Mutating a nanobody against a FeoA-like domain protein

The target was a ferrous iron transporter FeoA-like domain-containing protein from Campylobacterota.

Target sequence: MKITETKIGENYTVVKLHTQGSLRQRFISFGILKGVTIRYMGRTSLKGTYEIRVGKMSIALREQEANKIEVKKYEND

Starting nanobody, numbered sequentially along the chain: EVQLVESGGGLVQPGGSLRLSCAASGFTISTDDMAWFRQAPGKEREFVAESDPDGNTDYGASVVGRFTMSRDDSKNTVYLQMNSLRAEDTAVYYCAALIDASDGIYRLYWGQGTLVTVSS

All structures and outcomes here were computed, and none has been checked by experiment.

In the first step, once the binder's Ile105 was mutated to Phe, the predicted interaction with the target was undermined. Ile105, in CDR3, had rested on a hydrophobic patch formed by the target's helical Leu23, Phe27 and Phe30 and by Leu61 on a strand. Phe covered the same patch and also reached the target's Arg26 and Glu65. An aromatic ring would seem to suit such a surface, so the contacts did not explain the loss. The starting design remained the current lead.

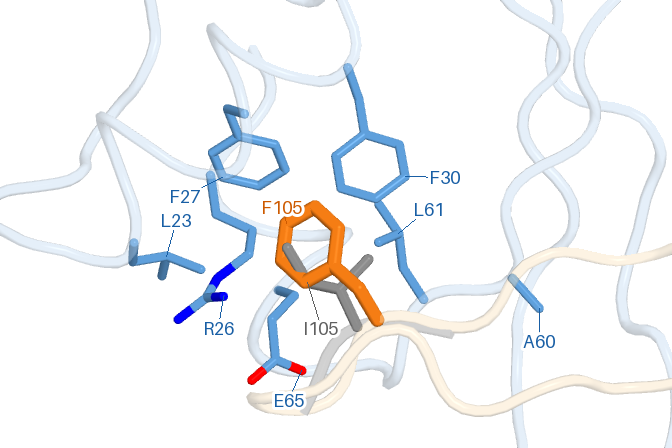
Ile105 to Phe near the target's Leu23, Phe27, Phe30 and Leu61, with the old side chain gray, the new one orange and target residues blue. Only one of the repeated predictions is pictured each time, with dashes for its possible hydrogen bonds; a bond that most other predictions lack is treated as absent in the text.

The next step combined Thr31 to Pro, Leu98 to Gly, Ala101 to Glu and Ser102 to Gly. The model indicated severely impaired binding and could not place the nanobody reliably. In the current lead, Leu98 of CDR3 lay against the target's loop residues Leu46 and Lys47, and Ala101 made a backbone hydrogen bond to the target's Arg26. Ser102 only grazed that arginine, and Thr31 in CDR1 had no lasting contact. Stripping away the Leu98 side chain plausibly left a gap, though the mutations could not be judged separately. The set was dropped.

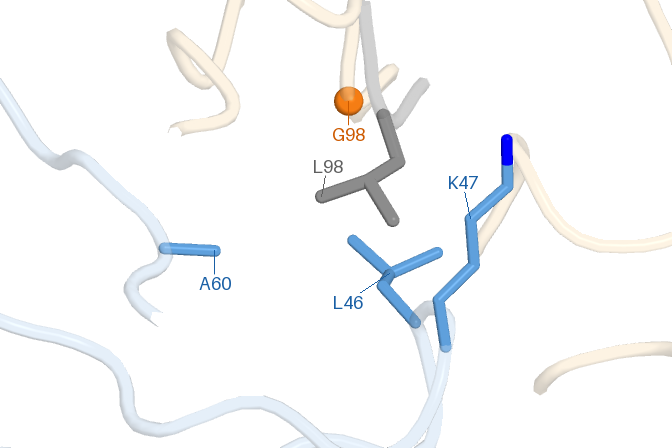
Leu98 to Gly, with the target's Leu46, Lys47 and Ala60.

For Asp103 to Glu, in CDR3, predicted binding was essentially flat. Asp had brushed the target's Arg26, whereas the longer Glu brushed the target's Glu65. Neither acid formed a salt bridge in this setting, which may be why the extra length mattered little. Asp103 stayed.

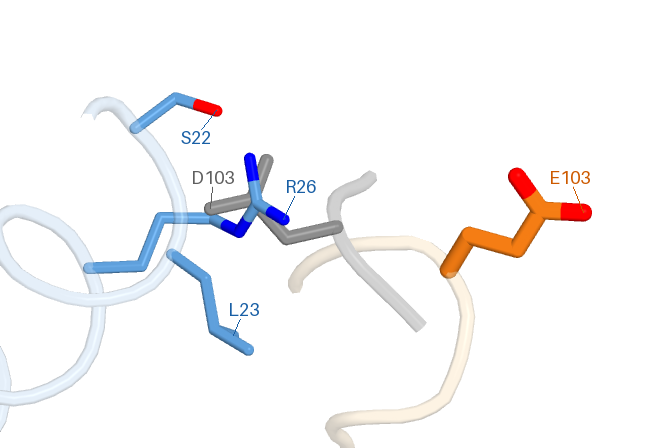
Asp103 to Glu, with the target's Ser22, Leu23 and Arg26.

Asp33 to Ser, Ala35 to Ile, Ile105 to Leu and Arg107 to Leu, made together, were very harmful to modelled binding, and no dependable complex emerged. In CDR1, Asp33 had formed a salt bridge with the target's Lys47, and Ala35 had touched its Leu46. In CDR3, Ile105 had occupied the hydrophobic patch, and Arg107 had lain along the target's Phe30 and Met57. Crowding around Leu46 or a poorer fit on the helix could have contributed, but no single cause could be identified. None of these mutations was kept.

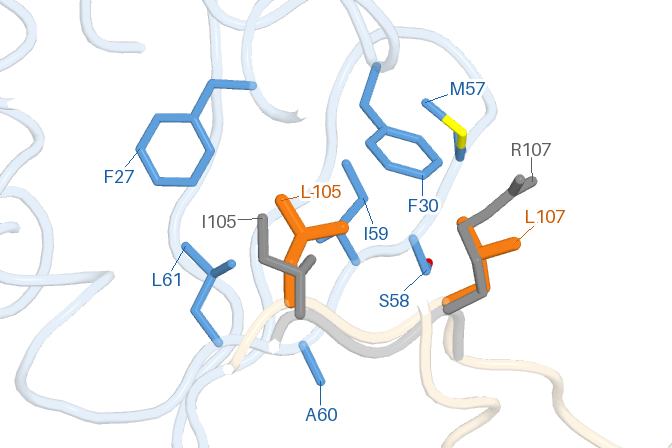
Ile105 to Leu and Arg107 to Leu, with target residues including Phe27, Phe30, Met57 and Leu61.

The Glu50 to Trp variant was predicted to lose a great deal of affinity. Glu50, in CDR2, was one of the binder residues surrounding the target's Leu46, along with Ala35, Phe37, Phe47 and Leu98. Trp still touched Leu46, but elsewhere the binder's Ile105 lost contact with the target's Leu23. The bulky indole may have shifted the way the nanobody sat, so that a seemingly good hydrophobic partner for Leu46 cost packing on the helix. Glu50 was retained.

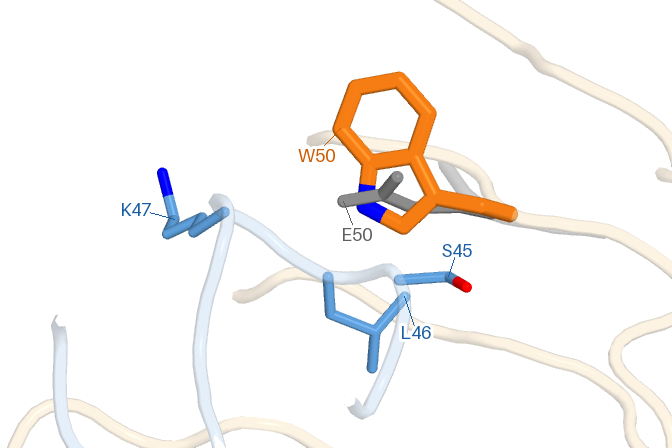
Glu50 to Trp, with the target's Ser45, Leu46 and Lys47.

Applied together, Asn56 to Arg, Ser102 to Gly, Asp103 to Glu and Ile105 to Phe were predicted to be beneficial for binding. Position 56, in CDR2, made no persistent contact before or after, and Gly102 skimmed the target's Arg26 much as Ser had. Glu103 now formed a salt bridge with Arg26, while Phe105 covered the hydrophobic patch and extended to Arg26 and Glu65.

On their own, Glu103 had been neutral and Phe105 unfavorable in the predictions, so their effects appeared to depend on their surroundings. The flexibility of Gly102 might have let the loop accommodate both, but this was not isolated. The variant became the current lead, with all four mutations carried forward.

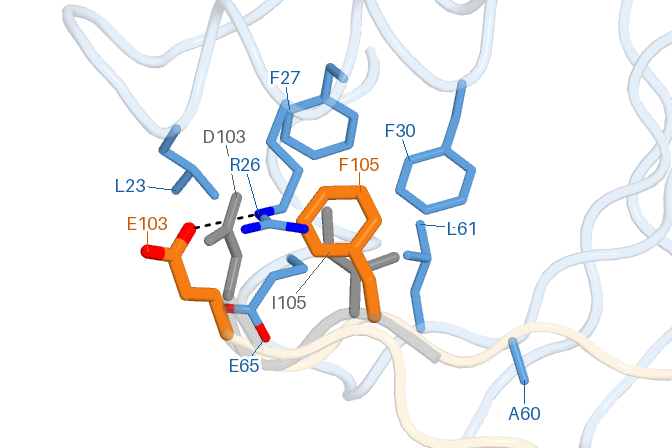
Ile105 to Phe and Asp103 to Glu, with target residues including Leu23, Arg26, Phe27 and Phe30.

Once Ala101 to Glu, Gly102 to Tyr, Phe105 to Tyr and Leu108 to Asn were introduced, the computed interaction was badly undermined, leaving the binding arrangement uncertain. Ala101 and Gly102 had been small residues beside the target's Arg26, and Phe105 had sat on the hydrophobic patch. Leu108 had contacted the target's strand residues Glu51 and Ser58, pairing backbone to backbone with Ser58. Added bulk near Arg26, a hydroxyl on a nonpolar surface and the loss of leucine packing were all possible costs. The current lead was unchanged.

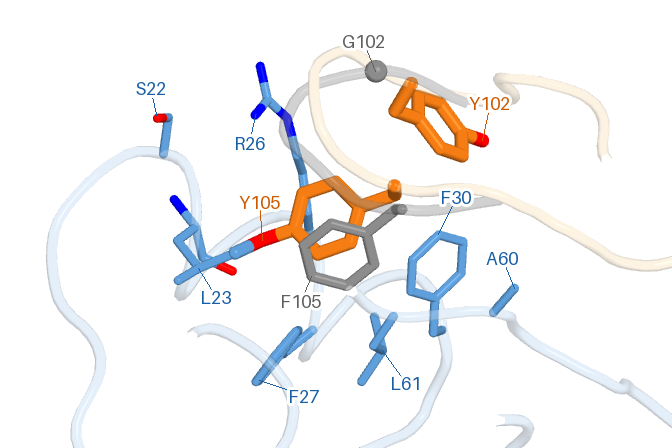
Phe105 to Tyr and Gly102 to Tyr, with target residues including Ser22, Leu23, Arg26 and Phe27.

For Asp33 to Leu, the model returned improved binding. Asp33 had reached only the target's Lys47, through a salt bridge. Leu gave up that charge pairing and nestled against both Leu46 and Lys47. A lysine has a long hydrocarbon stem, and an exposed salt bridge competes with water, so nonpolar contact across these neighboring residues was probably worth more than the charge. Leu33 was adopted into the current lead.

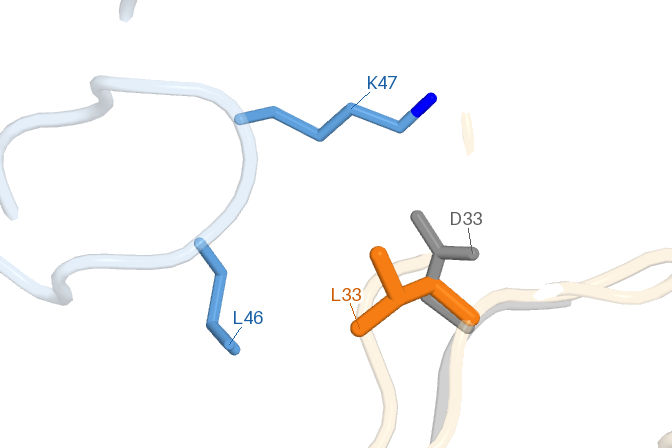
Asp33 to Leu, with the target's Leu46 and Lys47.

With Leu33 to Asp, Gly102 to Ser, Glu103 to Asp and Phe105 to Ile, predicted binding was sharply down. These mutations restored the starting sequence except for Arg56. Asp33 recovered its salt bridge to the target's Lys47 but left Leu46. Ser102 remained at the fringe of the target's Arg26, Asp103 failed to keep the salt bridge to it, and Ile105 no longer reached Glu65. The binder's Ala101 also lost its hydrogen bond to Arg26, although Arg107 picked up the target's Met57.

The previous step suggested that losing Leu33 accounted for part of the decline, and the looser hold on Arg26 may have added to it. The reversions were discarded.

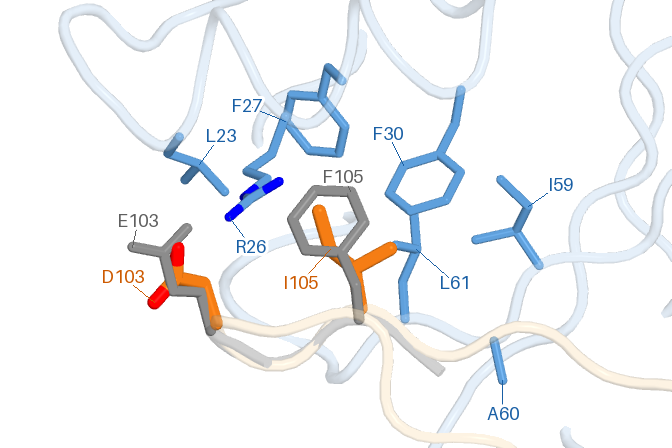
Phe105 to Ile and Glu103 to Asp, with target residues including Leu23, Arg26, Phe27 and Phe30.

The combination of Leu33 to Ile, Leu98 to Asn, Ala101 to Phe and Leu108 to Arg was highly harmful to predicted binding, and the model settled on no convincing complex. Leu33 and Leu98 had both lain against the target's Leu46 and Lys47, Ala101 beside Arg26, and Leu108 against Glu51 and Ser58. Making positions 98 and 108 polar may have spoiled packing in separate parts of the interface. If Arg108 offered any attraction to the target's Glu51, it did not rescue this set, which was left behind.

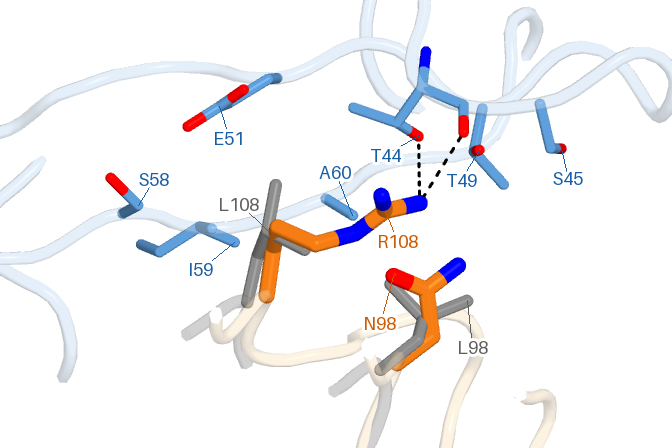
Leu108 to Arg and Leu98 to Asn, with target residues including Thr49, Glu51, Ser58 and Ala60.

The Tyr106 to Gln variant lost much of its predicted affinity and could not be positioned with confidence. Tyr106, in CDR3, had spread across the target's Lys47, Thr49, Ala60 and Arg62, and its backbone had hydrogen-bonded to that of Ala60. Gln could in principle make the same backbone bond, so the loss pointed to the side chain. The broad ring probably filled the space between the target's loops and strand in a way that a slim, flexible amide could not. Tyr106 was kept.

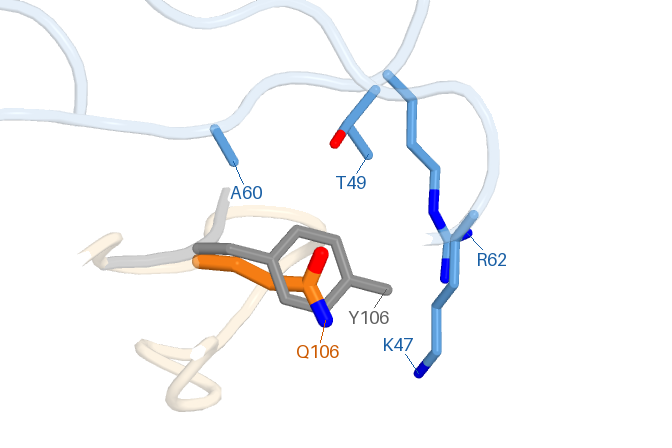
Tyr106 to Gln, with the target's Lys47, Thr49, Ala60 and Arg62.

Applied alone, Thr31 to Pro was predicted to be neutral for binding. Neither residue engaged the target steadily, and CDR1 apparently tolerated the stiffer proline. This made Pro31 an unlikely sole cause of the loss in the second step. The current lead kept Thr31.

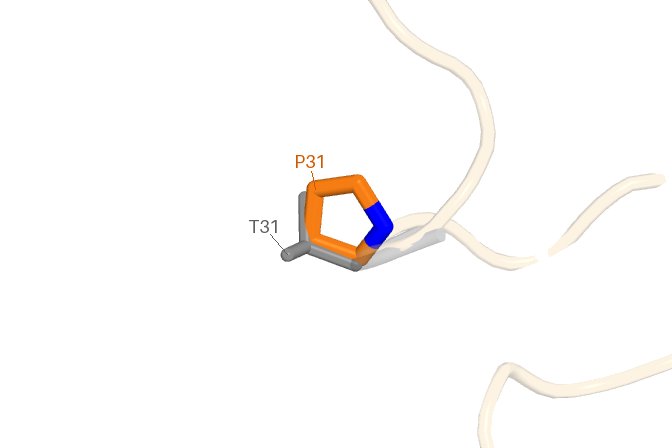
Thr31 to Pro, with no target residue near enough to be drawn.

Once Gly102 was changed to Ala, the modelled interaction was preserved at about the level of the current lead. The added methyl turned a glancing touch on the target's Arg26 into packing. The binder's Glu103 exchanged its salt bridge with Arg26 for a backbone hydrogen bond, while Ala101 lost its own bond to Arg26 and moved against the target's Phe30. Arg107 also gained contact with the target's Met57. These gains and losses seemed to cancel, suggesting that neither glycine nor the salt bridge was indispensable. Gly102 remained.

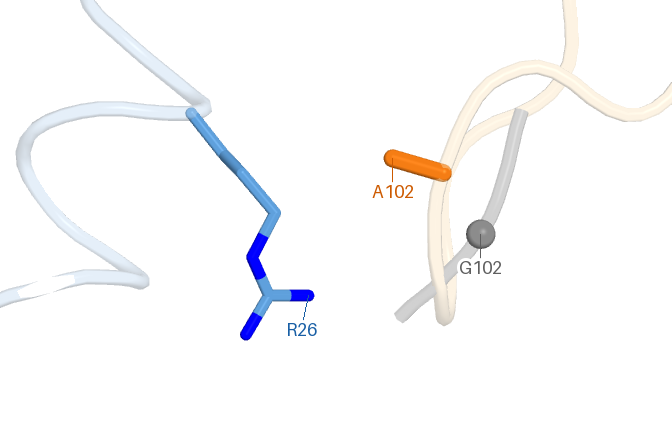
Gly102 to Ala, with the target's Arg26.

Model output for Ile99 to Val showed essentially unaltered binding. Although in CDR3, this position made no sustained target contact with either side chain, so trimming a carbon probably cost little. The binder's Arg107 gained contact with the target's Met57, without evident benefit. The mutation was not taken forward.

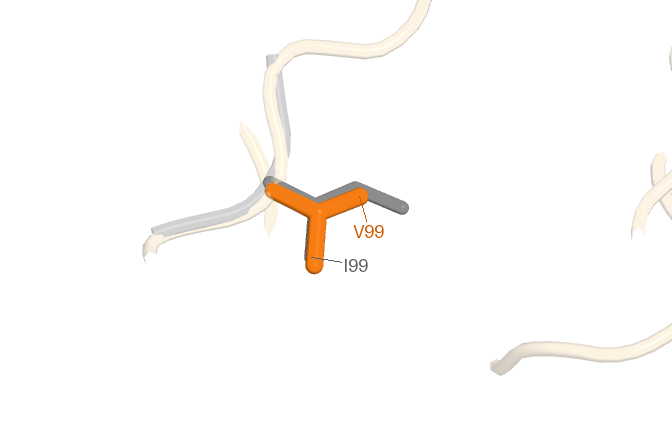
Ile99 to Val, with no target residue close enough to appear.

For Phe105 to Trp, Tyr106 to Phe, Arg107 to Gln and Leu108 to Phe together, computed binding was far down, with no trustworthy placement on the target. This stretch of CDR3 had run from the hydrophobic patch to the target's strands, with Arg107 on Phe30 and backbone bonds from Tyr106 to Ala60 and from Leu108 to Ser58. Larger rings at 105 and 108 may have pushed those backbones apart, but the missing tyrosine hydroxyl or the shorter side chain at 107 could also have mattered. The set was rejected.

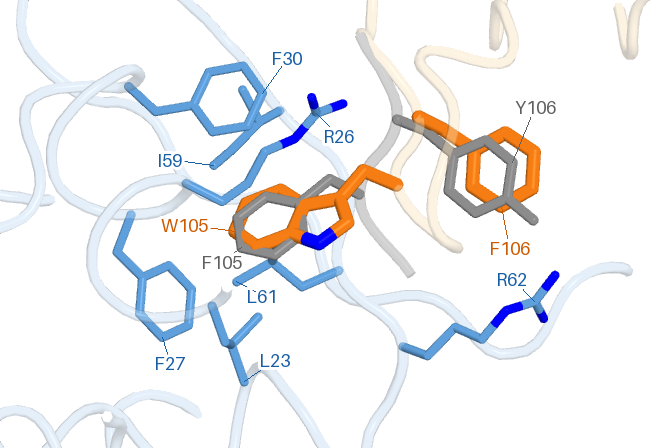
Phe105 to Trp and Tyr106 to Phe, with target residues including Phe27, Phe30, Leu61 and Arg62.

Phe105 to Ile on its own was inconsequential for predicted binding. Ile kept the contacts with the target's Leu23, Arg26, Phe27, Phe30 and Leu61, giving up only Glu65. The binder's Glu103 traded its salt bridge with Arg26 for packing and a hydrogen bond with the target's Ser22, and Ala101 gained contact with Phe30. In this background the patch seemed to accept either hydrophobic side chain, so the ring could not be credited with the gain in the sixth step. Phe105 stayed in the current lead.

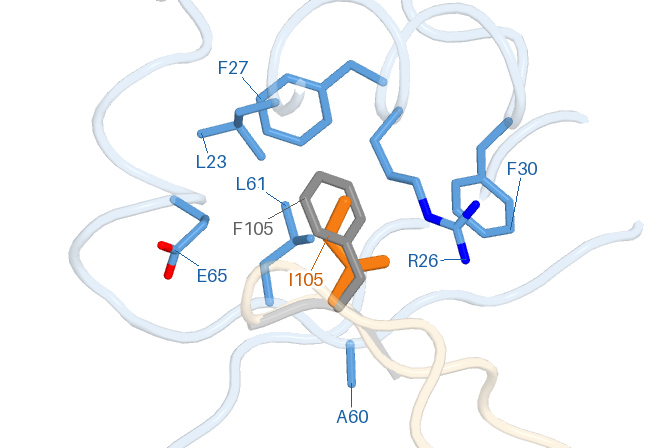
Phe105 to Ile, with target residues including Leu23, Phe27, Phe30, Leu61 and Glu65.

The best design overall came from the eighth step and carried Asp33 to Leu, Asn56 to Arg, Ser102 to Gly, Asp103 to Glu and Ile105 to Phe. It was predicted to bind better than the starting nanobody, with moderate confidence in the modelled interface.

Final sequence: EVQLVESGGGLVQPGGSLRLSCAASGFTISTDLMAWFRQAPGKEREFVAESDPDGRTDYGASVVGRFTMSRDDSKNTVYLQMNSLRAEDTAVYYCAALIDAGEGFYRLYWGQGTLVTVSS

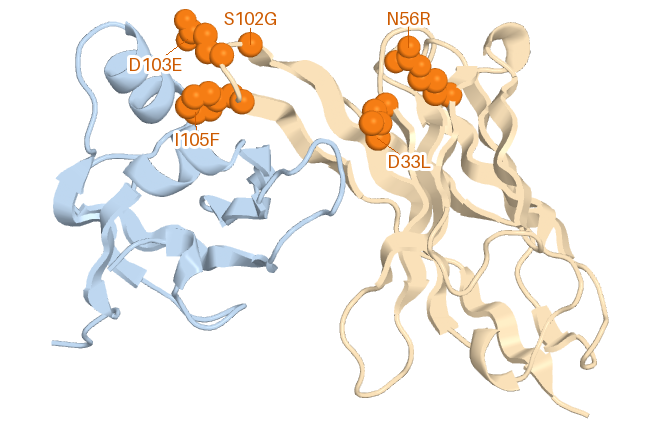
The whole final complex, with the target pale blue, the binder pale orange and the side chains that differ from the start as orange spheres.

Overall, the predictions favored a binder that wrapped the target's Leu46 and Lys47 in mostly nonpolar side chains. Leu at binder position 33 was preferred to a salt-bridging Asp, and it worked alongside Ala35, Phe37, Phe47, Glu50 and Leu98. Along the target's strands, the favored designs kept the aromatic Tyr106 and Leu108, with backbone bonds to Ala60 and Ser58. In the final model, Gly104 added a backbone bond to the target's Arg62, and the framework's Arg45 and Trp110 gave the target's Glu51 a salt bridge and a hydrogen bond, though these three binder positions were never varied.

On the target's helix, the predictions favored a hydrophobic residue at 105, with Ile and Phe comparable in the final background and Ile better in the starting one. Near the target's Arg26, Gly or Ala served at 102, and Glu103 could rearrange its contacts at little cost. The clearest mutations to avoid were the bulky Trp at 50 and the replacement of the Tyr106 ring with Gln. Sets that changed several contacting residues and included Leu98, Arg107 or Leu108 also fared very poorly in the predictions, although the blame could not be assigned to any one position.